Q: An arginine projects from a loop in the binding site of our target, an XRE-family helix-turn-helix transcriptional regulator from Ignavigranum ruoffiae.

The target sequence is: MVANQPGKRIKELRIEKNLLQEKLAGYLNVSQQTVSKIETGTSDIPYDLLIKLADFFKVSIDYIYGRTEIRDMLTEEKIMNEYNEIISSYTHLNKIDQKTIRTIIKRLEEAEKEKR

The starting antibody Fv is: VH: EVQLVESGPALVKPTQTLTLTCSFSGFLLFLLFLHVSWIRQPPGKALEWLALIEQIPFKEYITYSSSLKTRLTISKDTSKSQVVLTMTNMDPVDTATYYCARISSQGKISQYALDLWGRGTLVTVSS VL: QPVLTQPPSASGTPGQRVTISCSGSSSKLGYYVISWYQQVPGTAPKLLIYGDNKRPSGVPDRFSGSKSATSASLAISGLQSEDEADYYCAAFDVNRRSIGVFGGGTKLTVL

Co-folded model of the target and the binder:
Amino acid sequence: MVANQPGKRIKELRIEKNLLQEKLAGYLNVSQQTVSKIETGTSDIPYDLLIKLADFFKVSIDYIYGRTEIRDMLTEEKIMNEYNEIISSYTHLNKIDQKTIRTIIKRLEEAEKEKR
Amino acid sequence: EVQLVESGPALVKPTQTLTLTCSFSGFLLFLLFLHVSWIRQPPGKALEWLALIEQIPFKEYITYSSSLKTRLTISKDTSKSQVVLTMTNMDPVDTATYYCARISSQGKISQYALDLWGRGTLVTVSS
Amino acid sequence: QPVLTQPPSASGTPGQRVTISCSGSSSKLGYYVISWYQQVPGTAPKLLIYGDNKRPSGVPDRFSGSKSATSASLAISGLQSEDEADYYCAAFDVNRRSIGVFGGGTKLTVL
Repeated sequence: MVANQPGKRIKELRIEKNLLQEKLAGYLNVSQQTVSKIETGTSDIPYDLLIKLADFFKVSIDYIYGRTEIRDMLTEEKIMNEYNEIISSYTHLNKIDQKTIRTIIKRLEEAEKEKR
Repeated sequence: EVQLVESGPALVKPTQTLTLTCSFSGFLLFLLFLHVSWIRQPPGKALEWLALIEQIPFKEYITYSSSLKTRLTISKDTSKSQVVLTMTNMDPVDTATYYCARISSQGKISQYALDLWGRGTLVTVSS
Repeated sequence: QPVLTQPPSASGTPGQRVTISCSGSSSKLGYYVISWYQQVPGTAPKLLIYGDNKRPSGVPDRFSGSKSATSASLAISGLQSEDEADYYCAAFDVNRRSIGVFGGGTKLTVL
């Protein structure tokens, strides 16, 4: 259940691609038994295999481990690009305007906390 | 240019609580999914990893050294652009240089490496 | 938590290749990601190697890392006098997401 979050997510991703365990094992250059043990949580995942899984399914390691619901790299990249755009615009402001922006953000953040 | 700076008392008496602050240069560090760790180094001894606070979209995760976890608290103060570490019941064996550092983290590829370090602050625990 | 054992010291002469080992207390380093740090006395550590064998920007390619199931190694080729420093390995458990651990450190002397 919760204790086997990475195995459960790996299984869901495999089924979503209509892959048998044997087929996935072939892509990873491991045995079918290794895939089965990973999916059931019977064994830990070697680091290099975890990287291959993340690359193959195009998801983050945080998604595999259930730390985020943002699963695809394109969605994650869009969020990071939006943040970078905000940062880039901010760094082009003079120091007075930068301070004004920080003050506005702080006040809005405080207002959000007070709604509770 | 991104910098981390540790601050706190240079001298602490046994049994007191140590409070250390890691300050970031610029507001922008909170927008980059900053992961911050505390590490200490007793004089002439090895590095010891103390605590980690991770920020990913919509969630914060905190991890402590298992041997010290009952004594440690890490938190972010977003209004001051700081990460704060407290350590209770200080003892002379806790005399060390304390560092804050950034853990480099990529979405799909774990790097879990300390790629940016503060200069460190020496804390002496002595009566 | 693994115990990472490093030799307390190592030495070489300029131009030589030196390796520094980092041995795990078990045969399960394959489940960890390894990083290496250089610390010049009186300064903060600096990242040399991450992700077992990758170099950050600005680290010369004469520094390299490798990992097996039981150990990790840092190799320094073309040894230079400025390489004299303490070197630490660190391991992070990606499965348990526990706090990372450092090796005991190796003092490298350039003769």

How should I read the comparisons?

A: Every structure and binding effect here is computed, not measured. Each design is compared with the reference, the best so far. Numbering runs sequentially along each chain, and residues without a heavy-chain or light-chain label are the target's.

Q: Light-chain Tyr31 rests against Asp44, Ile45 and Pro46, while light-chain Arg97 salt-bridges Asp62 beside the like-charged Arg67. Say we introduce light-chain Y31F and R97S: gain, loss or no real change?

A: A large predicted loss. No reliable pose emerges, so contacts cannot explain it.

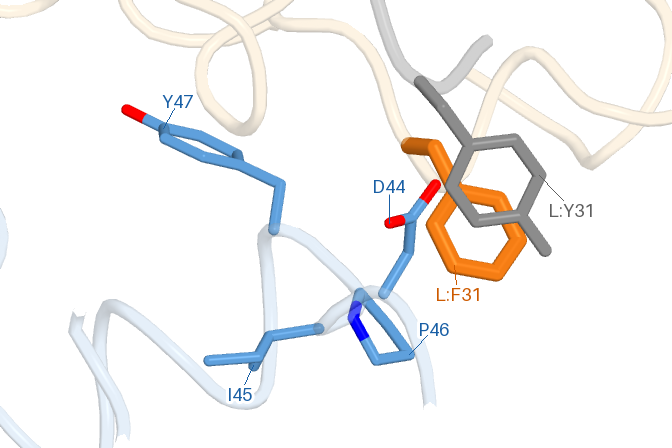
Light-chain Y31F near Asp44, Ile45 and Pro46, with the old side chain gray, the new orange and target residues blue. Each close-up shows one of several predicted models, with close polar atoms joined by dashes; the text counts only contacts that most of the models share.

Q: Heavy-chain Glu54 salt-bridges Arg67. How does heavy-chain E54W with light-chain R97S change binding?

A: It sharply erodes predicted binding, again without a dependable pose. The shared R97S is a suspect, though neither design isolates it.

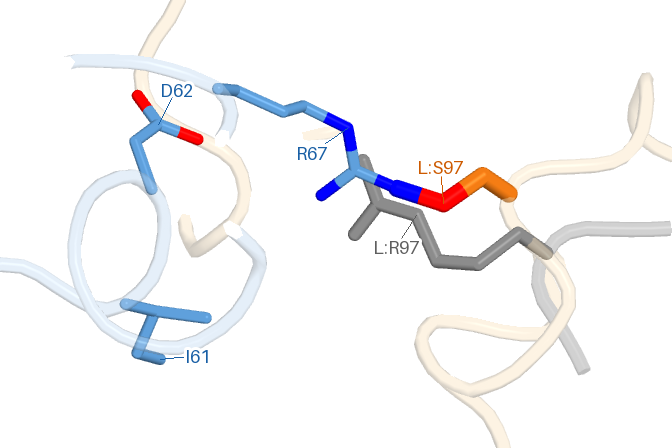
Light-chain R97S near Ile61, Asp62 and Arg67.

Q: Heavy-chain Phe27 has no consistent partner, heavy-chain Pro57 touches Ile70, and heavy-chain Ile109 touches Ile51. Would F27W, P57Y and I109H there destabilise the complex?

A: No, it is likely stabilised, and this becomes the reference. The tryptophan reaches Tyr90, the tyrosine keeps Ile70, and the histidine meets both Ile51 and Ile61. Broader ring packing may explain their joint gain.

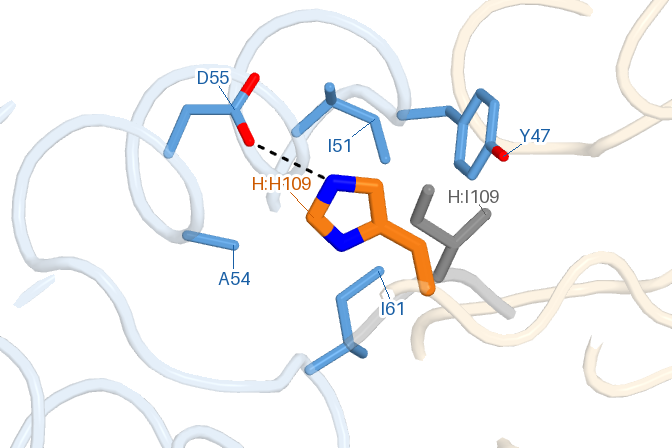
Heavy-chain I109H near Ile51, Asp55 and Ile61.

Q: Heavy-chain Tyr57 touches Ile70; heavy-chain Lys108 salt-bridges Asp55 and touches Met73. Heavy-chain Y57G with K108R: keep, cut or indifferent?

A: Indifferent; predicted binding is flat, so the reference stays. Glycine loses Ile70, while arginine keeps both partners, adds Ala54, Lys58 and Val59, and pairs backbones with Ile61. The effects may cancel.

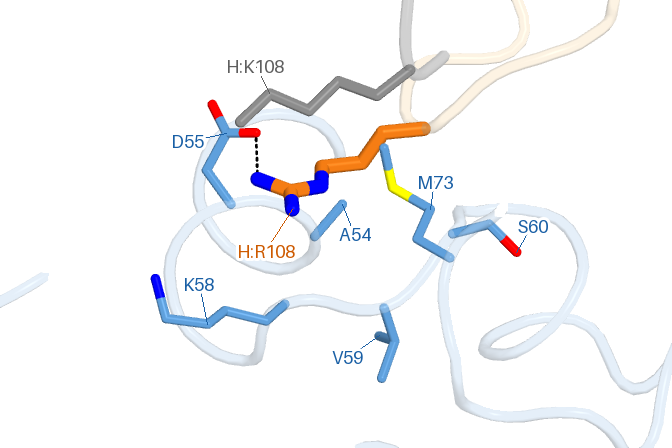
Heavy-chain K108R near Ala54, Asp55 and Met73.

Q: Light-chain Arg97 now contacts Asp62, Tyr65 and Arg67. Is light-chain R97G, with heavy-chain Y57R opposite Ile70, predicted to bind better?

A: No, predicted far worse. The new arginine loses Ile70, and the glycine only grazes Met1 and Val2. Giving up a salt bridge and packing at two sites probably costs too much.

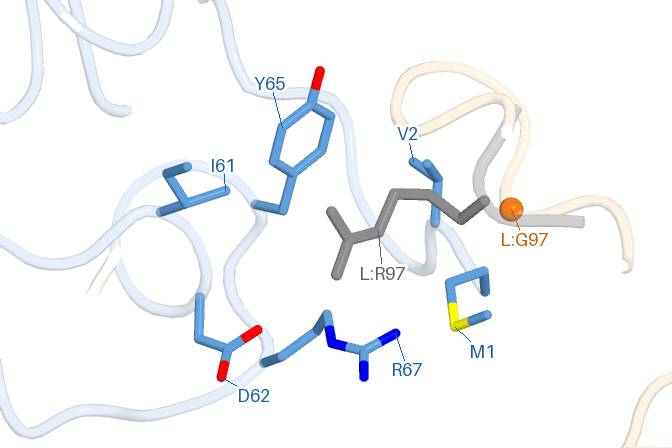
Light-chain R97G with Asp62, Tyr65 and Arg67.

Q: Say we combine heavy-chain K108R, opposite Asp55 and Met73, with light-chain R97F, opposite Asp62, Tyr65 and Arg67. Gain, loss or neither?

A: A predicted gain, and both join the reference. Arginine lies along Ala54, Lys58, Val59 and Ser60, pairing backbones with Ile61. Phenylalanine covers Tyr65 and Arg67. Both old salt bridges go, so added packing and less repulsion from Arg67 plausibly outweigh them.

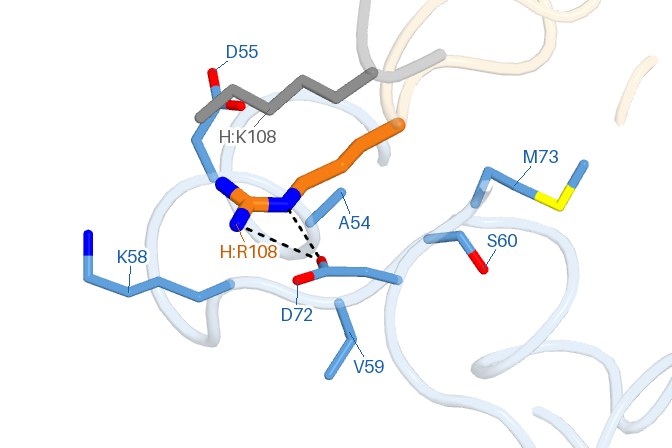
Heavy-chain K108R near Ala54, Lys58, Val59 and Ser60.

Q: Heavy-chain Tyr61 leans on Arg67 and hydrogen-bonds its backbone; light-chain Phe97 covers Tyr65 and Arg67. What do heavy-chain Y61M and light-chain F97L do?

A: They erode predicted binding. Both keep their packing partners, but that hydrogen bond disappears. Its loss, or that of the flat rings, may be responsible.

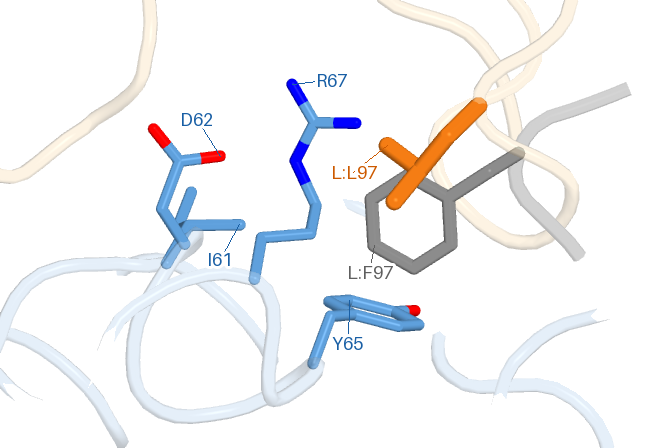
Light-chain F97L near Tyr65 and Arg67.

Q: Heavy-chain Arg102 grazes Glu76, and heavy-chain Ser110 touches Ile61. Would R102L and S110G there destabilise the complex?

A: No, stability likely stays the same. Leucine finds no lasting partner and glycine merely brushes Tyr47, suggesting the old contacts contribute little.

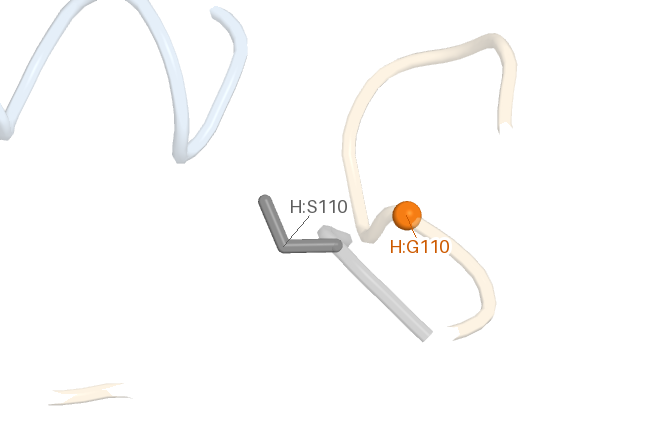
Heavy-chain S110G, with the old binder overlaid on the new pose.

Q: Heavy-chain Gly107 brushes Met73. Light-chain Asn95 touches Asp44 and hydrogen-bonds Tyr65 and the Ile45 backbone. Your call on heavy-chain G107I with light-chain N95Y?

A: Cut; predicted binding worsens. Isoleucine makes no stable contact, and tyrosine only rests against Tyr65. The pose shifts, and heavy-chain Arg108 loses its backbone bond to Ile61. The missing hydrogen bonds are a likely cause.

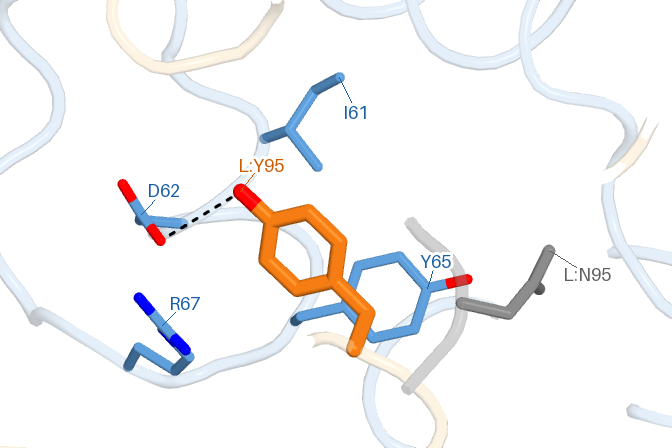
Light-chain N95Y near Asp62 and Tyr65, with the old binder overlaid on the new pose.

Q: Heavy-chain Ile56 touches Arg67, which heavy-chain Tyr112 grazes. Do I56L and Y112T there make a better binder?

A: No, predicted comparable. Leucine contacts Asp62, Arg67 and Thr68, while threonine has no regular partner. Exchanging similar hydrophobic side chains and shedding a marginal contact probably changes little.

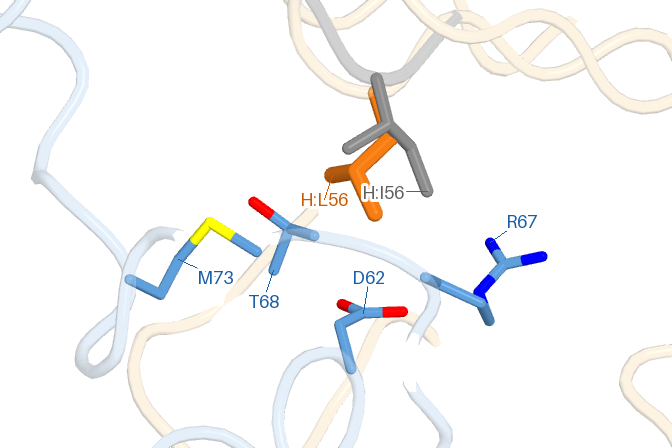
Heavy-chain I56L near Asp62, Arg67 and Thr68, with the old binder overlaid on the new pose.

Q: Heavy-chain Leu28 currently lacks a firm contact, and light-chain Gly30 pairs backbones with Tyr47. Say we introduce heavy-chain L28I and light-chain G30F: gain, loss or neither?

A: No real predicted change, although isoleucine reaches Ile87 and Tyr90. Phenylalanine keeps the Tyr47 bond, presumably because it involves only backbone atoms.

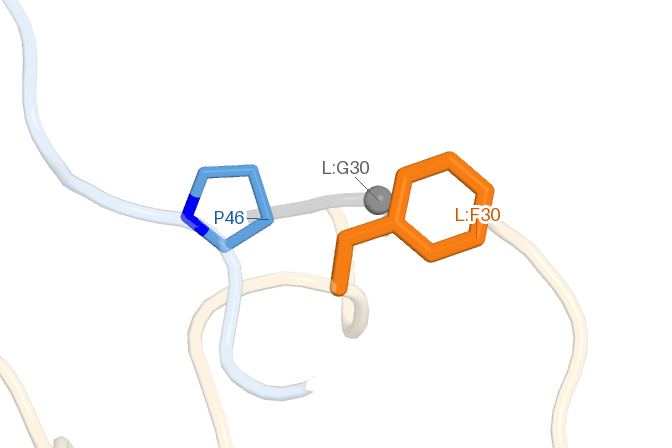
Light-chain G30F near Pro46.

Q: Heavy-chain Ser110 touches Ile61, light-chain Val33 touches Tyr47, and light-chain Val94 touches Tyr47 and Leu50. How does heavy-chain S110N with light-chain V33A and V94G change binding?

A: It weakens predicted binding. Alanine retains Tyr47, but asparagine only skims Tyr47 and Asp62, and glycine hardly reaches Leu50 and Tyr65. Thinner hydrophobic packing is a plausible reason.

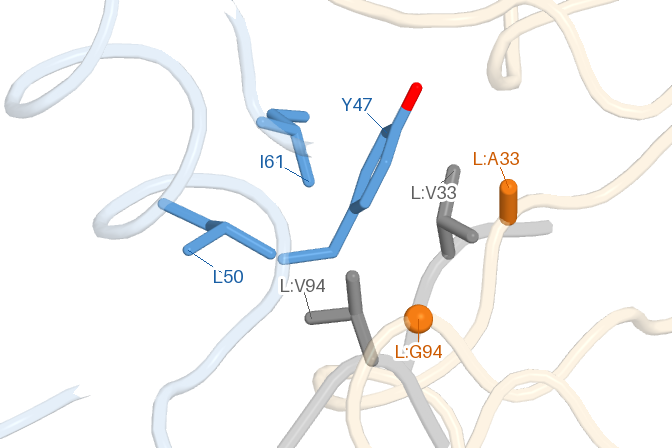
Light-chain V94G and V33A near Tyr47, Leu50 and Ile61.

Q: Heavy-chain Phe33 sits against Ile79, and heavy-chain Ser110 against Ile61. Would F33I and S110F there destabilise the complex?

A: No, stability is likely unchanged. Isoleucine meets Met73 and Ile79; phenylalanine keeps Ile61 and adds a backbone hydrogen bond to Tyr47. The contacts don't explain why these additions bring no gain.

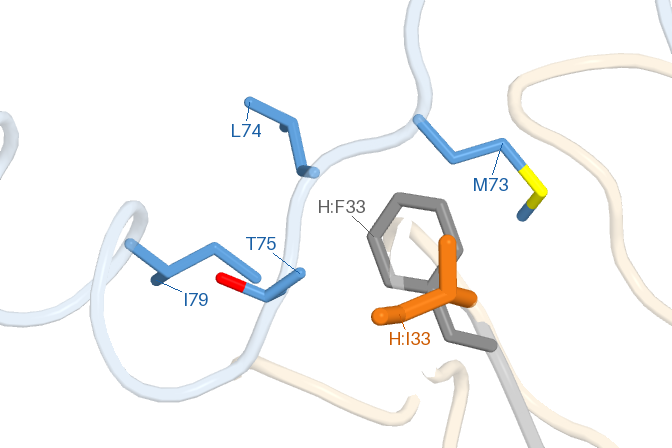
Heavy-chain F33I near Met73 and Ile79.

Q: Light-chain Gly30 bonds to Tyr47, and light-chain Phe97 covers Tyr65 and Arg67. G30A and F97Y there: keep, cut or indifferent?

A: Indifferent; modelled binding is flat. Those contacts persist, and tyrosine adds a hydrogen bond to Asp62, perhaps only repaying the cost of taking its hydroxyl out of water.

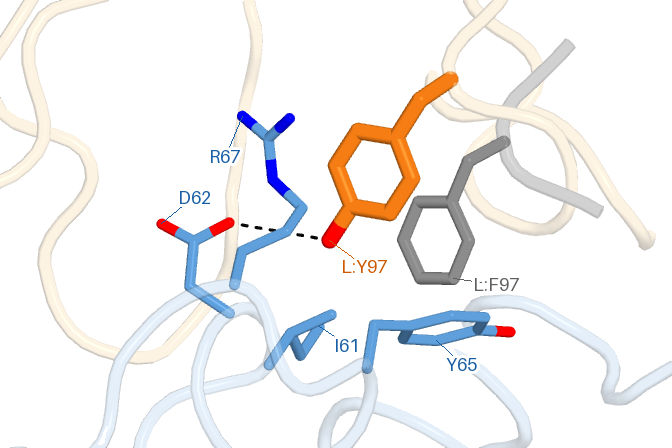
Light-chain F97Y near Asp62, Tyr65 and Arg67.

Q: Heavy-chain Tyr61 bonds to Arg67, and light-chain Tyr31 spans Asp44 to Pro46. Is heavy-chain Y61T with light-chain Y31R predicted to bind better?

A: No, predicted much worse. Threonine scarcely reaches Arg67, and arginine salt-bridges Asp44 but abandons Ile45 and Pro46. The charge pair apparently cannot replace what two rings supply.

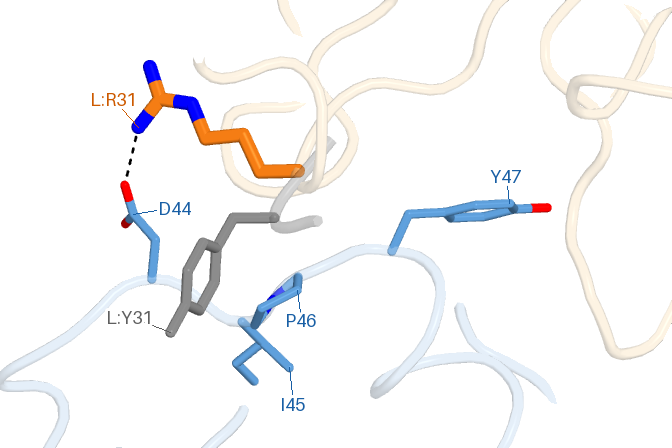
Light-chain Y31R near Asp44, Ile45 and Pro46.

Q: Say those tyrosines instead undergo heavy-chain Y61L and light-chain Y31N, alongside heavy-chain L29E at a position without stable contacts. Gain, loss or neither?

A: No real predicted change. Leucine still presses on Arg67, asparagine skims Asp44 through Tyr47, and glutamate stays unengaged. The pose shifts, bringing heavy-chain Trp27 onto the target's Arg102 and Ile105, which may compensate. Neither tyrosine appears indispensable.

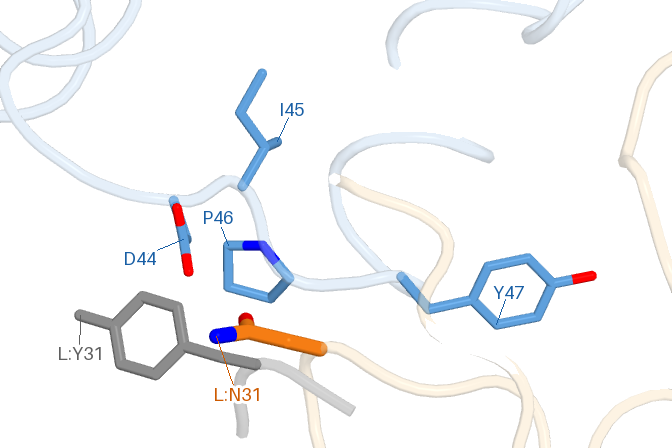
Light-chain Y31N near Asp44, Ile45, Pro46 and Tyr47.

Q: Heavy-chain Gln111 grazes Tyr47, whose backbone pairs with light-chain Gly30. What do heavy-chain Q111F and light-chain G30A do?

A: They boost predicted binding and enter the reference. The contacts are unchanged and offer no explanation. Since light-chain G30A also appears in a neutral design, the phenylalanine may matter more, but no design isolates it.

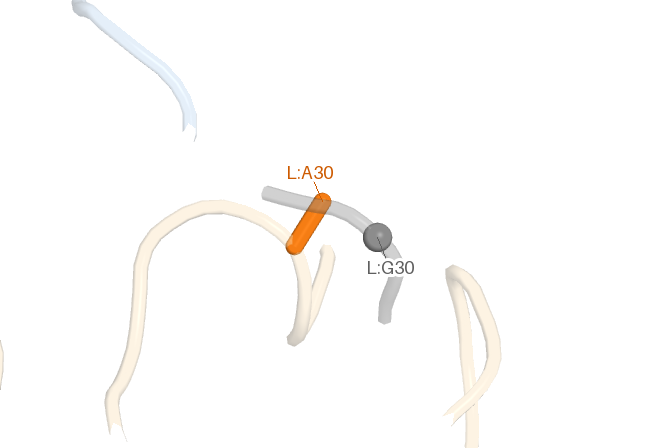
Light-chain G30A in close-up.

Q: Which design is best overall?

A: This last one, predicted to bind far better than the start. Its substitutions are heavy-chain F27W, P57Y, K108R, I109H and Q111F, plus light-chain G30A and R97F.

Its sequence is: VH: EVQLVESGPALVKPTQTLTLTCSFSGWLLFLLFLHVSWIRQPPGKALEWLALIEQIYFKEYITYSSSLKTRLTISKDTSKSQVVLTMTNMDPVDTATYYCARISSQGRHSFYALDLWGRGTLVTVSS VL: QPVLTQPPSASGTPGQRVTISCSGSSSKLAYYVISWYQQVPGTAPKLLIYGDNKRPSGVPDRFSGSKSATSASLAISGLQSEDEADYYCAAFDVNRFSIGVFGGGTKLTVL

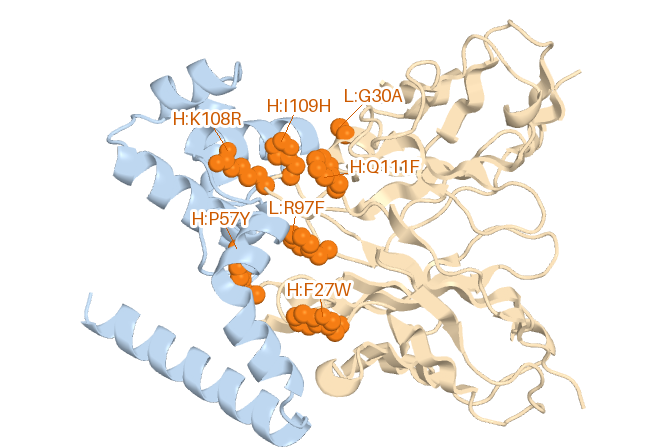
The final complex, with the target pale blue, the binder pale orange and side chains that differ from the start as orange spheres.

Q: What does this target want from a binder?

A: Around Arg67, the predictions favor an uncharged aromatic ring at light-chain position 97, a salt bridge from heavy-chain Glu54, and hydrophobic bulk at heavy-chain positions 56 and 61. From Ile51 to Ile61, they favor the long heavy-chain Arg108 and the ring of heavy-chain His109. From Asp44 to Leu50, they favor hydrogen bonding by light-chain Asn95 and packing by light-chain Tyr31, Val33 and Val94. Light-chain position 30 accepts small or large side chains, and the best design puts an aromatic ring at heavy-chain position 111.

Because substitutions come in groups, individual preferences remain inferences. Still, the predictions argue against serine or glycine at light-chain position 97, a bulky ring at light-chain position 95, trimming both light-chain valines, and trading broad packing for a salt bridge to Asp44.